# Reshaping a minibinder against a DUF1330 protein

The starting design is a helical minibinder of 93 residues. Its second and fourth helices lie against the target, a DUF1330 domain-containing protein from Pseudomonadota.

Target sequence: MSDKVYVIANFEISNSEEFRNYEKGFFGILKKHGGEFITFDDTPEKIEGEELKGRVAMWTFNSKNEFDSWYNDEEYQKLSKDHRHPNSVMHNLSVIKSLG

Starting binder: SLFENLTEEEKEEVAKIEEEAIEKLVEKYGLDREDAKAIVDLVVDMLERKDGLLDVEKLEKILDRIYKRDSELSPDERWNAGLKMVIFVENML

Structure prediction before any mutation:
Amino acid sequence: MSDKVYVIANFEISNSEEFRNYEKGFFGILKKHGGEFITFDDTPEKIEGEELKGRVAMWTFNSKNEFDSWYNDEEYQKLSKDHRHPNSVMHNLSVIKSLG
Amino acid sequence: SLFENLTEEEKEEVAKIEEEAIEKLVEKYGLDREDAKAIVDLVVDMLERKDGLLDVEKLEKILDRIYKRDSELSPDERWNAGLKMVIFVENML
């Protein structure tokens, strides 16, 4: 039985050079909360349905509690406020449960 | 692992290998030095939990596979290839 959760994000990057400052800080904070990055794709291929806009990224945590600790981390929120929010448009950020 | 408790000589050798990796990313793969250092730092952080020493030859093999598929890269694409390498190293651990 797994408590693991998956995080799916779809967002457009408007200033890629400045967005790198978010990317440079992202992995360390992710690791602090036991998160693992899975993949990202800047050009997802639509097969059916509505087209995604921009990057799709996926990462995971061992549980919803670790996701909450990461998302509410003051260091993460500062990184996000300083570098992600002004340089991107978030279209979807969702937490997905594993099969129980 | 054999390298969990590094001597001062081993720490100096690790620092030299890190500098070598940075220079390789700049010279062979065209990254800005600041970006190259950021990528190497991320890889080192991933390796520290697994008693991993930075192995420039292994990193070069990974990058050669990535760059062979994307032969003409913009600065953003070069940065993204570096991030893919970091993720690939993480997945190997």

The binder's helix 2 rests along a target helix bearing Arg20, Lys24, Phe27 and Lys31. Helix 4 spans that helix and the neighboring strands, reaching the target's Phe37 and Phe40.

All structures and binding outcomes here are predictions drawn from models, not measurements. Each step makes one swap in the template, meaning the best design so far.

## The loop and the helical faces

Does Gly52Leu, in the binder's loop after helix 2, improve predicted affinity?

Result: Yes, greatly, and the swap enters the template. Neither residue holds a lasting contact with the target, and the binder's Met46 loses touch with target Lys31, so the contacts do not explain the gain. Leucine may steady the loop, being less flexible than glycine.

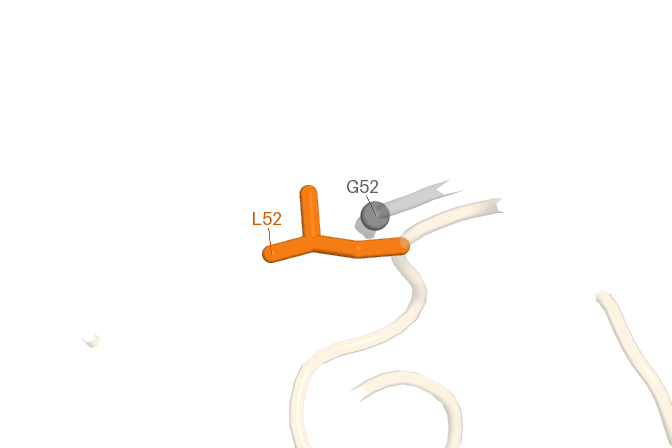
Gly52Leu, with no target residue near enough to draw; close-ups show the old side chain in gray, the new in orange and target residues in blue. Throughout, dashed lines are the polar contacts of just the one model drawn; only those that persist from model to model count as bonds in the text.

Does predicted binding survive Ile87Leu, in helix 4, intact?

Result: No, it weakens sharply. Leucine meets the same target rings, Phe27, Phe37 and Phe40, but the binder settles differently. Its Val56 reaches target Lys24, while its Asp35, Ala38 and Leu42 lose their contacts. This aromatic patch seems sensitive to shape as well as hydrophobicity.

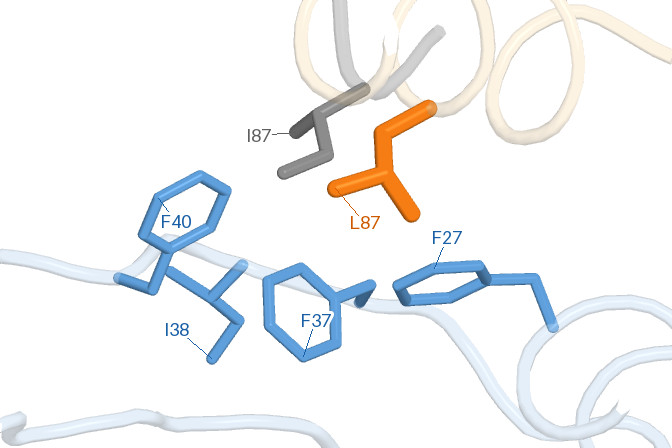
Ile87Leu beside target Phe27, Phe37, Ile38 and Phe40.

Does Ala38Leu, in helix 2, bring stronger predicted binding than the template's?

Result: No, it is far weaker. Both side chains touch target Lys24, but the binder's Met46 now leaves target Phe27. The extra bulk may prop the helices apart.

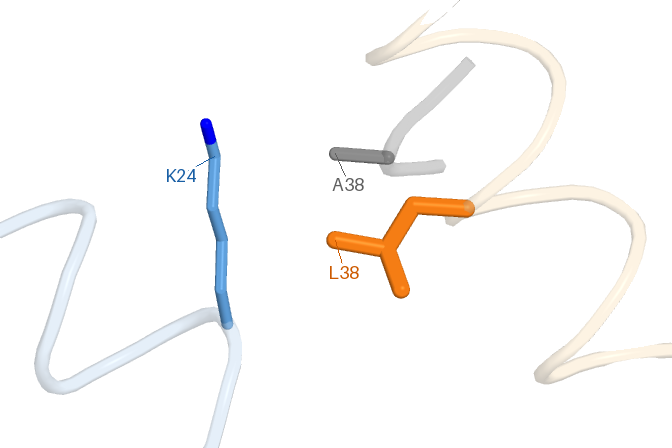
Ala38Leu beside target Lys24.

Is Leu42Phe, one turn along, expected to improve affinity?

Result: No, predicted affinity drops steeply. The ring keeps leucine's contact with target Phe27 and adds Lys24, but the binder's Met46, Leu83 and Glu90 each lose a contact. Crowding is again a plausible cause.

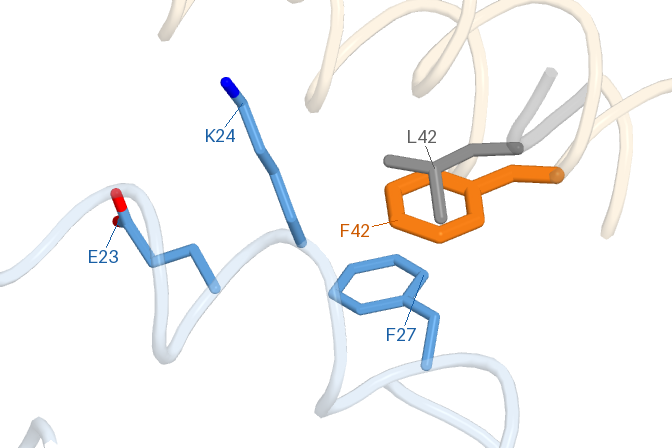
Leu42Phe beside target Glu23, Lys24 and Phe27.

## Along helix 4

Does modelled binding withstand Arg78Lys?

Result: Yes, it is about the same. Neither side chain engages the target consistently, and the positive charge is preserved. The template keeps arginine.

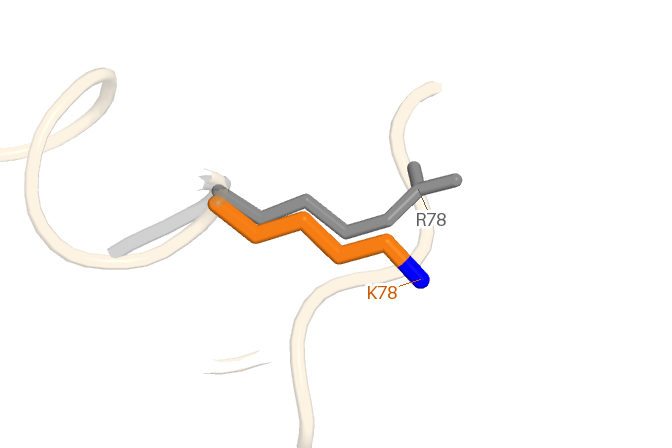
Arg78Lys, with no target residue near enough to draw.

Does Asp76Ala strengthen predicted binding?

Result: No, it weakens. Aspartate makes a hydrogen bond with target Ser16 and a salt bridge with Arg20, whereas alanine only grazes Arg20. Losing these polar links probably accounts for the decline.

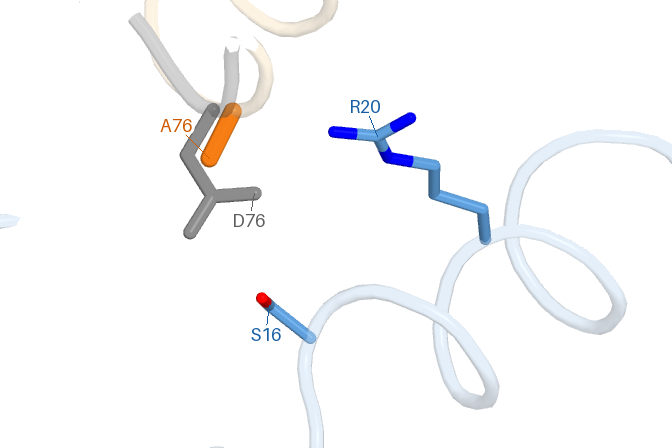
Asp76Ala beside target Ser16 and Arg20.

Does Glu90Tyr raise the computed affinity?

Result: Yes, it improves, and Tyr90 joins Leu52 in the template. Glutamate forms a salt bridge with target Lys31, touches Glu36 and Phe37, and hydrogen-bonds to the backbone of Phe37. Tyrosine instead lies against target Phe27, Leu30 and Lys31, with hydrogen bonds to the backbone of Lys31 and Gly35. A ring with a polar tip appears well suited to this mixed surface.

The binder also repositions. Its Leu2 reaches target Lys31 and Lys32, and its Leu47 reaches Lys31, while its Asp35, Ala38 and Leu42 lose their contacts. Those same losses accompany Ile87Leu, so they alone do not decide an outcome.

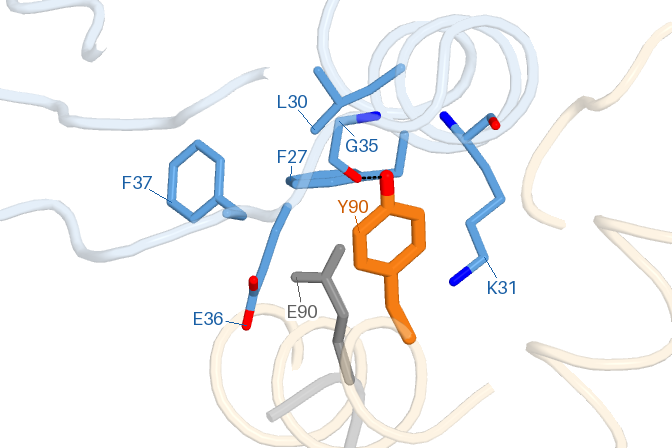
Glu90Tyr beside target Phe27, Leu30, Lys31, Gly35, Glu36 and Phe37.

## Around the target's lysine and aromatic patch

Does predicted binding hold up under Leu53Ser, in the binder's loop?

Result: No, it weakens. Serine still touches target Lys24, and the binder's Leu2 slips off target Lys32. Lysine has a long hydrocarbon stem, which leucine probably covers better than a small polar residue can.

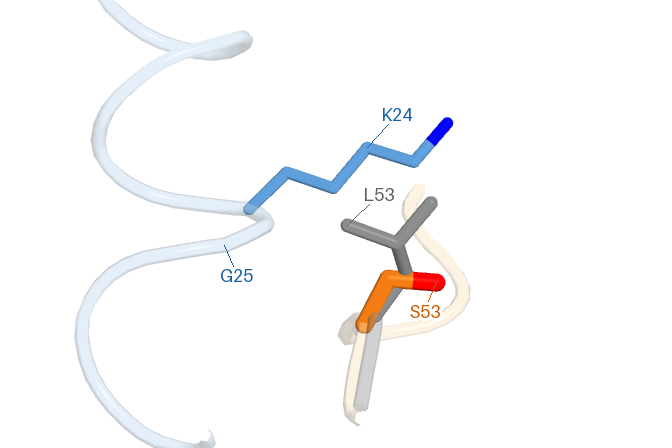
Leu53Ser beside target Lys24 and Gly25.

Does Lys84Arg, in helix 4, give tighter modelled binding?

Result: No, it roughly matches the template, which keeps lysine. Either long, positive side chain can lie against target Phe40.

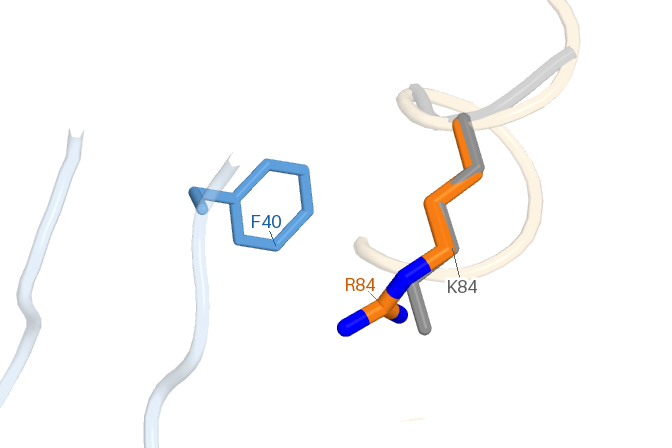
Lys84Arg beside target Phe40.

Does Leu54Met, in the loop, improve predicted affinity?

Result: No, it is steady, and leucine stays. Both residues rest against target Lys24 and share a backbone-to-backbone hydrogen bond with it. Flexible and similar in size, methionine seems to fill the same space.

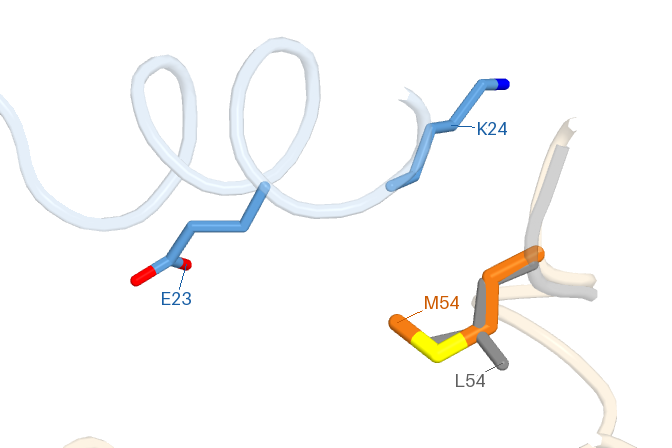
Leu54Met beside target Glu23 and Lys24.

Does computed binding come through Ile87Tyr unharmed?

Result: No, it weakens greatly. Tyrosine keeps target Phe27 and Phe37 but trades Phe40 for Phe26. The binder's Leu54, Leu83 and Val86 gain contact with Phe27, while its Tyr90 loses that ring and its Leu2 loses target Lys32. Together with the leucine swap, this suggests that the patch prefers isoleucine's compact shape, branched close to the backbone.

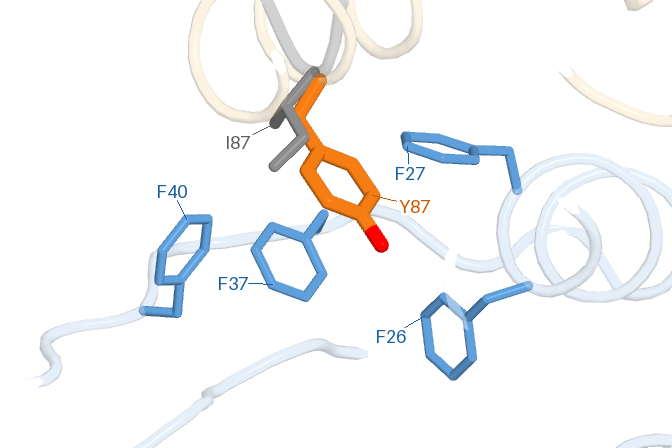
Ile87Tyr beside target Phe26, Phe27, Phe37 and Phe40.

## Facing the target's arginine

Does Pro75Ser, early in helix 4, bring stronger predicted binding?

Result: No, it is level with the template, so proline remains. Proline only brushes target Arg20, whereas serine hydrogen-bonds to it. A bond at the edge may add little because water competes for the same groups.

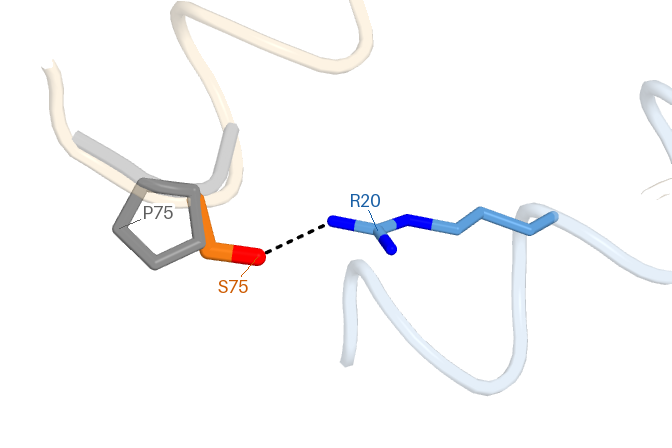
Pro75Ser beside target Arg20.

Is Trp79Phe, one turn along, predicted to raise affinity?

Result: No, it is about unchanged, and tryptophan stays. Both rings lie against target Arg20, but phenylalanine cannot make tryptophan's hydrogen bond to Glu23. Either that bond is worth little, or a new contact between the binder's Leu83 and target Phe27 compensates.

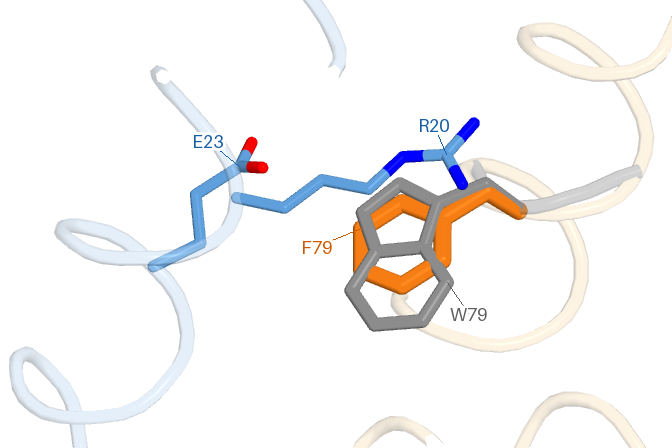
Trp79Phe beside target Arg20 and Glu23.

## The loops against the target helix

Does modelled binding survive Leu54Trp?

Result: No, it falls sharply. Tryptophan still touches target Lys24 and hydrogen-bonds to its backbone, but the bond between the two backbones is gone. The binder's Leu83 gains target Phe27, and its Leu2 loses target Lys32. Since methionine is tolerated, the bulky ring probably pushes the loop out of place.

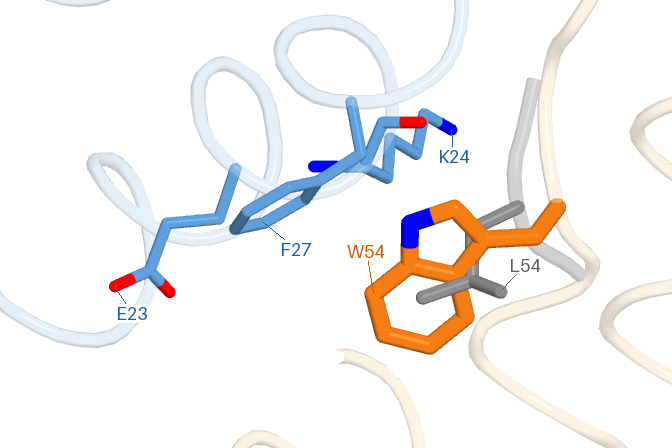
Leu54Trp beside target Glu23, Lys24 and Phe27.

Does Leu52Tyr yield stronger predicted binding?

Result: No, it weakens. In the present template, Leu52 touches target Gly28 and Lys32. Tyrosine keeps only Gly28, and the binder's Leu2 also loses Lys32. A flat ring may fit this spot less snugly.

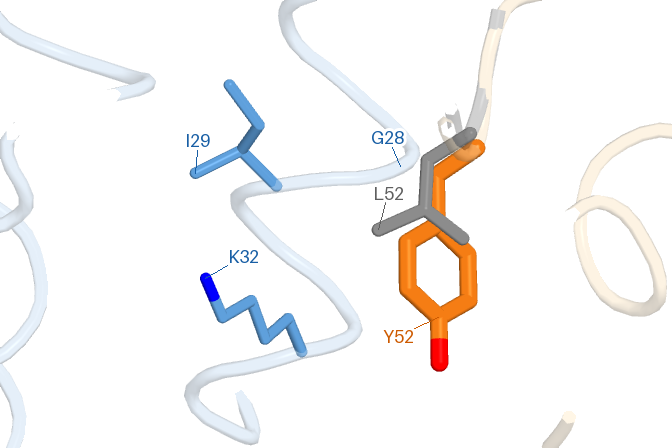
Leu52Tyr beside target Gly28, Ile29 and Lys32.

Does Leu52Trp improve the computed affinity?

Result: No, it drops. Tryptophan touches target Gly28 and Lys31, but Lys32 again loses contact with binder positions 52 and 2. Both aromatic swaps point to leucine as the better fit.

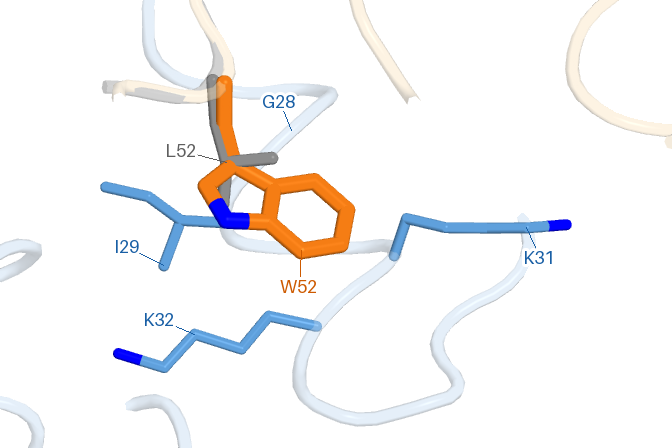
Leu52Trp beside target Gly28, Ile29, Lys31 and Lys32.

Does predicted binding stay intact with Leu2Val, near the binder's N-terminus?

Result: Yes, it is about the same, and the template keeps leucine. The shorter valine retains target Lys31 but not Lys32. Losing that contact alone is therefore unlikely to explain the declines in earlier steps.

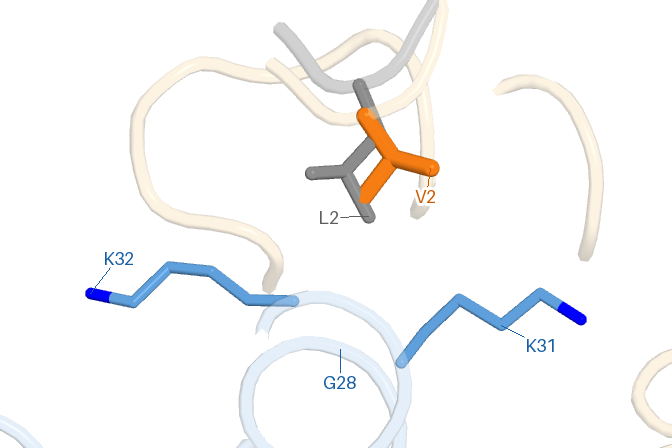
Leu2Val beside target Gly28, Lys31 and Lys32.

## What this target wants

The best design carries Gly52Leu and Glu90Tyr. It is predicted to bind far better than the start, with a confidently modelled interface.

Best design: SLFENLTEEEKEEVAKIEEEAIEKLVEKYGLDREDAKAIVDLVVDMLERKDLLLDVEKLEKILDRIYKRDSELSPDERWNAGLKMVIFVYNML

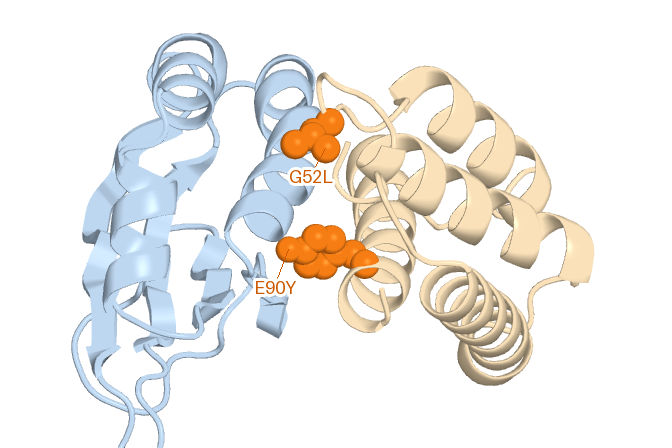
The whole final complex, with the target in pale blue, the binder in pale orange and the side chains that differ from the start as orange spheres.

On helix 4, the predictions favor isoleucine at binder position 87, against target Phe27, Phe37 and Phe40. They favor tyrosine at 90, beside target Leu30 and Lys31, and aspartate at 76, paired with target Ser16 and Arg20. The binder's Asn80 hydrogen-bonds to target Asp42 and Arg55, and its Glu60 forms a salt bridge with Arg20, though neither is varied here.

In the loop, the predictions favor medium-sized hydrophobic side chains along target Lys24, Gly28 and Lys32: leucine at 52 and 53, and leucine or methionine at 54. The swaps tried at binder positions 2, 75, 78, 79 and 84 make little predicted difference.

The models disfavor leucine or tyrosine at 87, aromatic rings at 52, tryptophan at 54, serine at 53 and alanine at 76. They also disfavor added bulk at 38 and 42, at least before Tyr90 repositions the binder. Overall, they favor side chains that fit this surface closely over ones that are merely larger.